The target is a BON domain-containing protein from Burkholderiaceae.

Target sequence: MAGAHAQMAGSDAEPTTAVSGTADKKALKAANRKFQKTVMRSLSQTRGLDASNILVVARGAVVTLAGSVPKAEQVELAVSTARAVSGVSEVRNDLTIRPEGL

Starting antibody Fv, with its heavy chain (HC) and light chain (LC) each numbered sequentially: VH: QVQLVQSGAEVKKPGSSVKVSCKASGGSFSDSLISWVRQAPGQGLEYLGEVLVIFNLINYNKKFKGRVTITADKSTSTAYMELSSLRSEDTAVYYCARGEWDPKVLGSLPEYWGQGTMVTVSS VL: DVVMTQSPLSLPVTLGQPASISCRSSQSLVKGDDDNYLNWFQQRPGQSPRRLIYKASNRASGVPDRFSGSGSGTDFTLKISRVEAEDVGVYYCMQTVQNEATFGQGTKLEIK

Nothing here was measured in an experiment; all structures and binding outcomes are computational predictions.

## Variant 1: HC p.Leu33Phe

For HC p.Leu33Phe, in CDR-H1, predicted binding shows a gain over the starting design. The leucine only grazes target Arg47, whereas phenylalanine rests against it. A flat aromatic ring plausibly suits arginine's long side chain and planar, charged tip. Although LC Gln98 loses its backbone hydrogen bond to that arginine, the substitution is kept, and this variant becomes the reference, the best design so far.

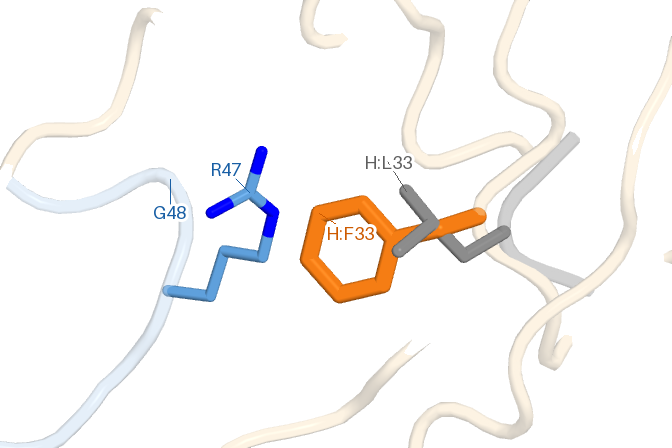
HC p.Leu33Phe beside target Arg47 and Gly48, with the old side chain in gray, the new one in orange and target residues in blue. Here and below, any dashes link polar atoms that lie close in one sampled model; the text follows the consensus of the predictions, so the two can differ.

## Variant 2: HC p.Trp101Asn

The predicted affinity of HC p.Trp101Asn comes out far behind the reference. This CDR-H3 tryptophan lies against Leu77 and Ser80 on a target helix, while asparagine finds no lasting contact, probably because it is too small to cover the patch. HC Pro103 also loses touch with target Ala84, and a hydrogen bond gained between LC Asp35 and target Gln45 does not compensate.

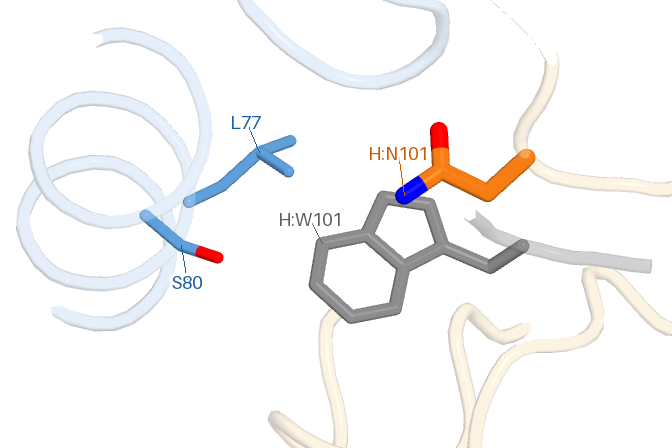
HC p.Trp101Asn with target Leu77 and Ser80.

## Variant 3: HC p.Lys104Phe

HC p.Lys104Phe is predicted to be a large setback. In the reference, this CDR-H3 lysine leans on target Ala84. With phenylalanine, the antibody cannot be placed reliably on the target. The rigid ring or the missing charge could be responsible, but there are no dependable new contacts to judge by.

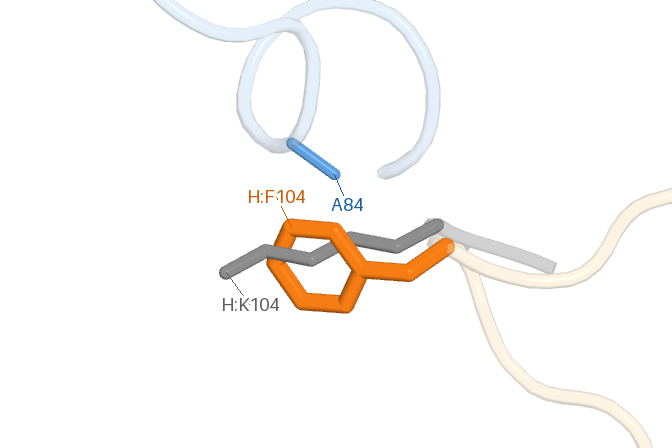
HC p.Lys104Phe near target Ala84.

## Variant 4: HC p.Phe33Lys

Modelled binding for HC p.Phe33Lys shows a large loss relative to the reference. The ring that lay against target Arg47 is gone, and no trustworthy arrangement of the complex emerges. Lysine would bring a positive charge close to the positive arginine, so repulsion may add to the cost of losing the ring.

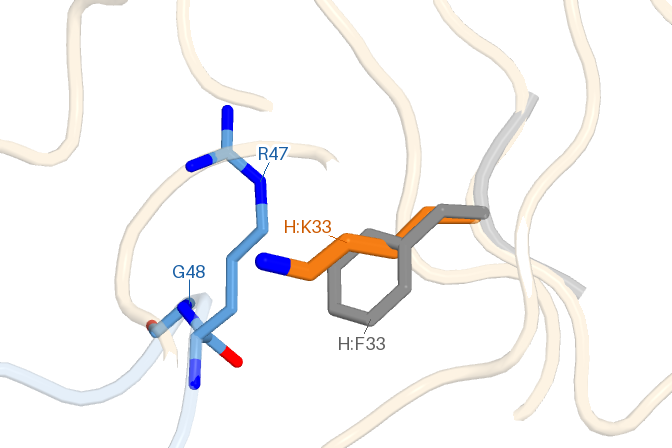
HC p.Phe33Lys, overlaid on the reference pose, with target Arg47 and Gly48.

## Variant 5: HC p.Trp101Leu

Set against the reference, HC p.Trp101Leu falls far behind in computed affinity. Where tryptophan covered target Leu77 and Ser80, leucine leaves the whole binding geometry uncertain. Taken with the asparagine result, this suggests that hydrophobicity alone is insufficient here, and that the helix surface calls for something as broad as an indole ring.

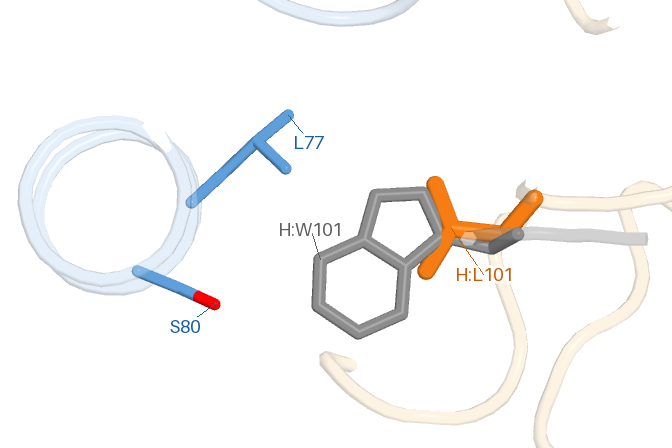
HC p.Trp101Leu with target Leu77 and Ser80.

## Variant 6: HC p.Pro103Ile

HC p.Pro103Ile, in CDR-H3, is likely a major setback. Proline contacts target Ala84, and isoleucine extends that reach to target Ser80 and Thr81. Elsewhere, HC Lys62 gains a salt bridge to target Glu100, but HC Phe55 comes away from target Ser80. Proline's rigid backbone may hold the loop in a shape that lets nearby side chains settle, which could matter more than extra local contact.

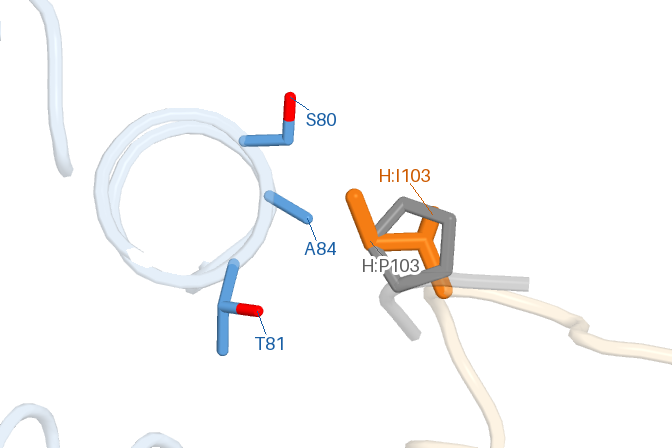
HC p.Pro103Ile alongside target Ser80, Thr81 and Ala84.

## Variant 7: HC p.Phe33Gln

For HC p.Phe33Gln, the binding prediction is a steep loss against the reference. Glutamine only brushes target Arg47, much as the original leucine did. LC Thr96 and LC Gln98 gain backbone hydrogen bonds to the arginine without rescuing the variant. With leucine, lysine and glutamine all trailing phenylalanine, the aromatic face looks like the useful feature.

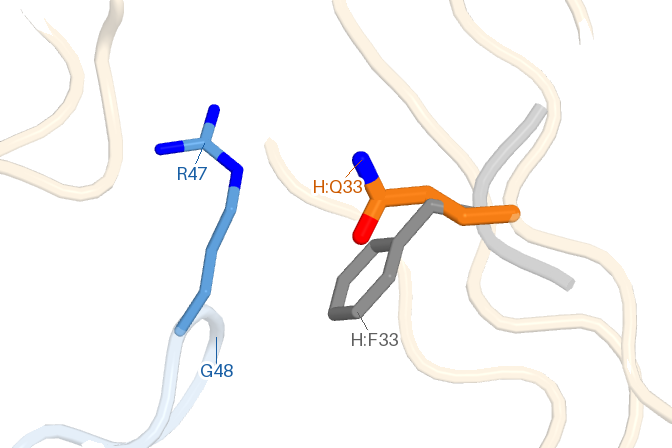
HC p.Phe33Gln beside target Arg47 and Gly48.

## Variant 8: LC p.Asp33Glu

The expected affinity of LC p.Asp33Glu comes out about even with the reference. This CDR-L1 aspartate touches target Gln45 and hydrogen-bonds to it. The longer glutamate instead lies against target Arg41 and forms a salt bridge. One polar interaction seems to replace another of similar worth, and the reference keeps its aspartate.

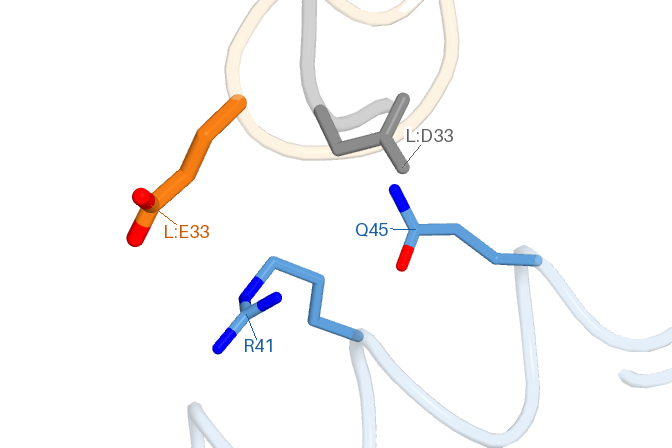
LC p.Asp33Glu with target Arg41 and Gln45.

## Variant 9: LC p.Asn99Arg

LC p.Asn99Arg is predicted to be a severe setback. The CDR-L3 asparagine fits closely against a target loop, making a backbone hydrogen bond to Arg47 while touching Gly48 and hydrogen-bonding to its backbone. Arginine yields no reliable model of the complex. Its long, charged side chain probably fits poorly where a compact amide approaches the target's main chain.

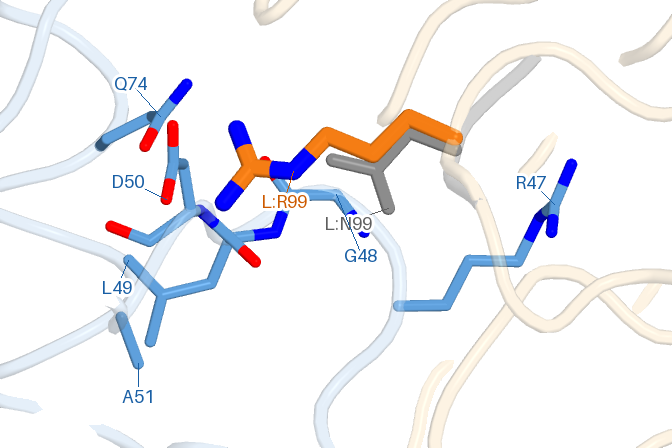
LC p.Asn99Arg, overlaid on the reference pose, with target Arg47 through Ala51 and Gln74.

## Variant 10: HC p.Lys104Met

Computed binding for HC p.Lys104Met shows a large loss relative to the reference. Methionine touches target Ala84 just as lysine does, so the local contact does not explain it. Farther away, hydrogen bonds form from HC Asn59 to target Lys71 and from LC Asp35 to target Gln45. Meanwhile, LC Lys31 loses its hydrogen bond to the backbone of target Ser44, and LC Asn99 its backbone bond to target Arg47. Both methionine and phenylalanine remove the charge at HC position 104, hinting that it matters.

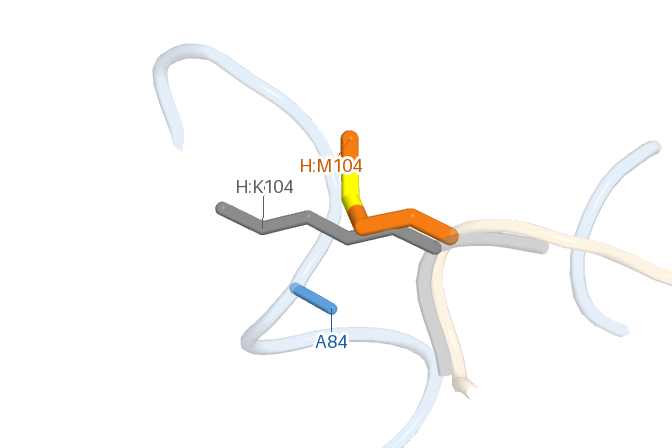
HC p.Lys104Met near target Ala84.

## Variant 11: HC p.Leu57Arg

In predicted affinity, HC p.Leu57Arg finishes far behind the reference. This CDR-H2 leucine nestles among target Gly48, Glu73, Gln74 and Leu77, where a loop meets a helix. With arginine, the antibody's placement becomes uncertain. Target Glu73 might look like a salt-bridge partner, but the niche seems better suited to a compact, nonpolar side chain.

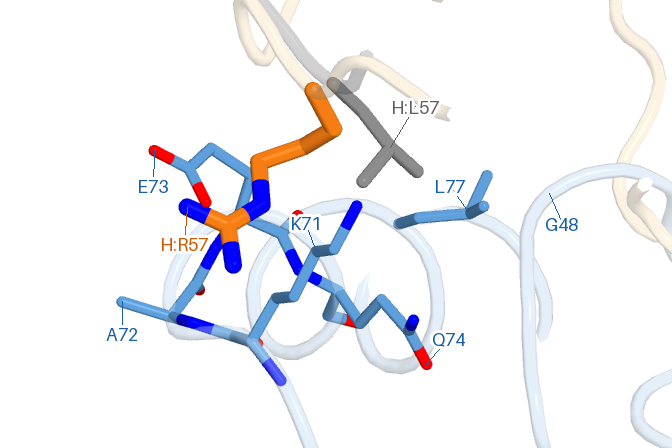
HC p.Leu57Arg, overlaid on the reference pose, with target residues including Gly48, Glu73, Gln74 and Leu77.

## Variant 12: HC p.Leu57Gln

HC p.Leu57Gln is likely a large setback. Leucine's fit between target Gly48 and the helix bearing Leu77 again gives way to an unresolved binding mode. Glutamine is neutral and closer to leucine in size, so arginine's charge and length cannot be the whole story. The shared problem is probably the loss of a branched hydrophobic group.

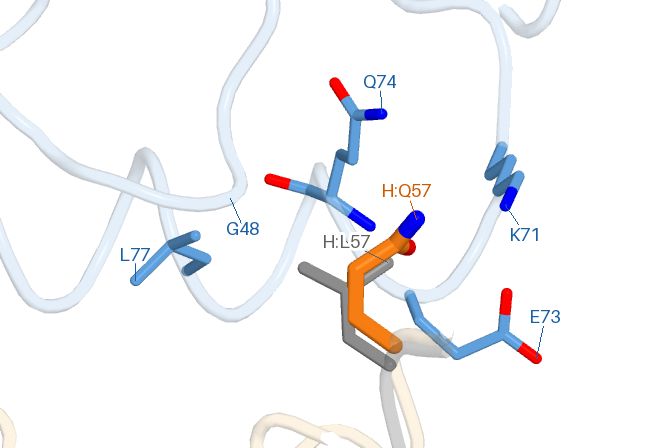
HC p.Leu57Gln, overlaid on the reference pose, with target Gly48, Lys71, Glu73, Gln74 and Leu77.

## Variant 13: HC p.Pro110Met

For HC p.Pro110Met, modelled binding shows a gain over the reference. Neither residue at this CDR-H3 position stays in contact with the target. Elsewhere, LC Gln98 recovers its backbone hydrogen bond to target Arg47, while LC Lys31 loses its bond to the backbone of target Ser44. That exchange does not clearly explain the gain, which may arise indirectly through loop shape. The substitution joins HC Phe33 in the new reference.

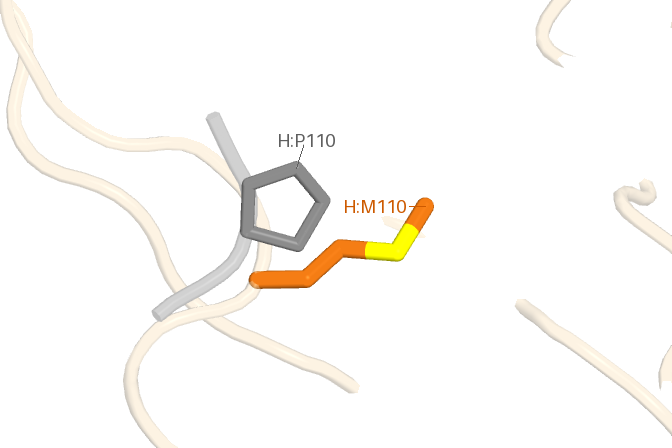
HC p.Pro110Met, with no target residue close enough to be drawn.

## Variant 14: HC p.Leu106Pro

The predicted affinity of HC p.Leu106Pro comes out ahead of the updated reference. This leucine touched target Ser42 and Gln45 in the starting design, but has no consistent contact in the reference. Proline sits against target Gln45 and may also steady this turn of CDR-H3. The substitution is carried forward into the reference.

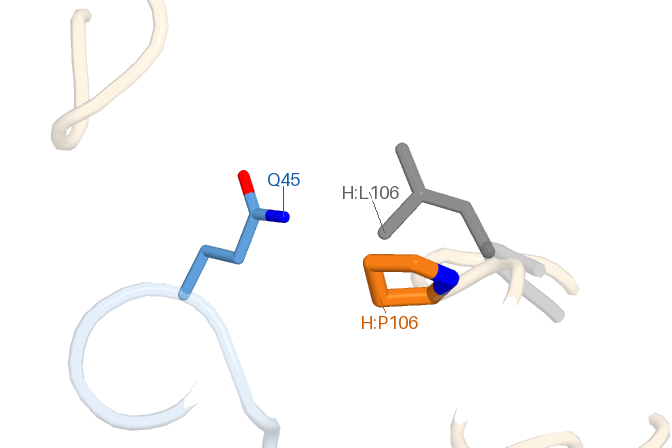
HC p.Leu106Pro next to target Gln45.

## Variant 15: HC p.Pro103Ile

HC p.Pro103Ile, now on a reference carrying HC Met110 and HC Pro106, is likely a setback. Isoleucine again adds target Ser80 and Thr81 to proline's contact with Ala84, but this time HC Trp101 parts from target Leu77. In both backgrounds an aromatic neighbor loses contact with the helix, suggesting that isoleucine gains its reach at their expense. Proline stays.

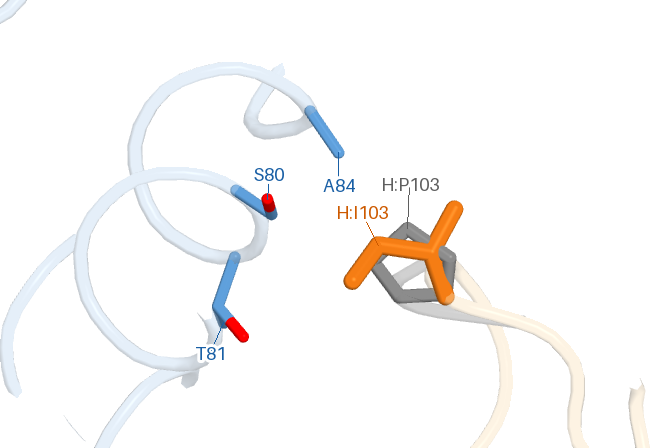
HC p.Pro103Ile with target Ser80, Thr81 and Ala84.

## What this target wants from a binder

The best design combines HC p.Leu33Phe + p.Leu106Pro + p.Pro110Met. It is predicted to bind far better than the start, and its interface is modelled with confidence.

Final sequence: VH: QVQLVQSGAEVKKPGSSVKVSCKASGGSFSDSFISWVRQAPGQGLEYLGEVLVIFNLINYNKKFKGRVTITADKSTSTAYMELSSLRSEDTAVYYCARGEWDPKVPGSLMEYWGQGTMVTVSS VL: DVVMTQSPLSLPVTLGQPASISCRSSQSLVKGDDDNYLNWFQQRPGQSPRRLIYKASNRASGVPDRFSGSGSGTDFTLKISRVEAEDVGVYYCMQTVQNEATFGQGTKLEIK

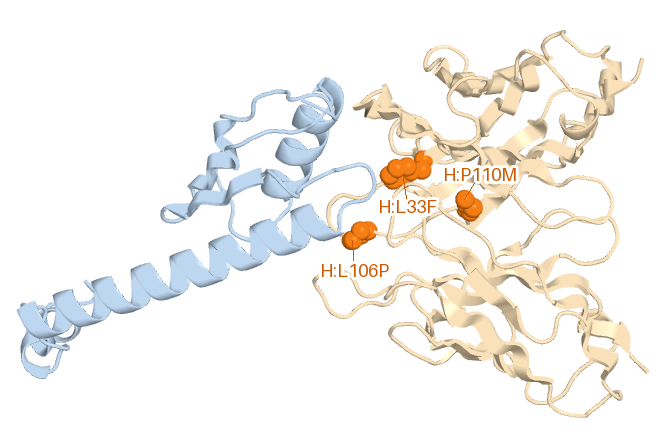
The whole final complex, with the target in pale blue, the binder in pale orange and side chains that differ from the start as orange spheres.

Around the target's Arg47–Gly48 loop, the predictions favor an aromatic ring at HC position 33 and a compact hydrogen-bonding residue at LC position 99. The arginine also receives a salt bridge from HC Glu50, contact from HC Leu109 and a backbone hydrogen bond from LC Gln98, though these positions were not varied.

Along the target helix from Glu73 to Ala84, they favor hydrophobic HC Leu57, broad HC Trp101, rigid HC Pro103 and charged HC Lys104. HC Leu52 and HC Phe55 complete the cover over target Leu77. Near target Gln45, proline is preferred to leucine at HC position 106, while LC position 33 accepts either acidic residue. Methionine is favored over proline at HC position 110, apparently for indirect reasons.

The predictions argue against polar or positive replacements at HC positions 33 and 57, smaller residues at HC 101, neutral ones at HC 104 and arginine at LC 99. They also disfavor trading HC Pro103 for isoleucine, even though it touches more of the target.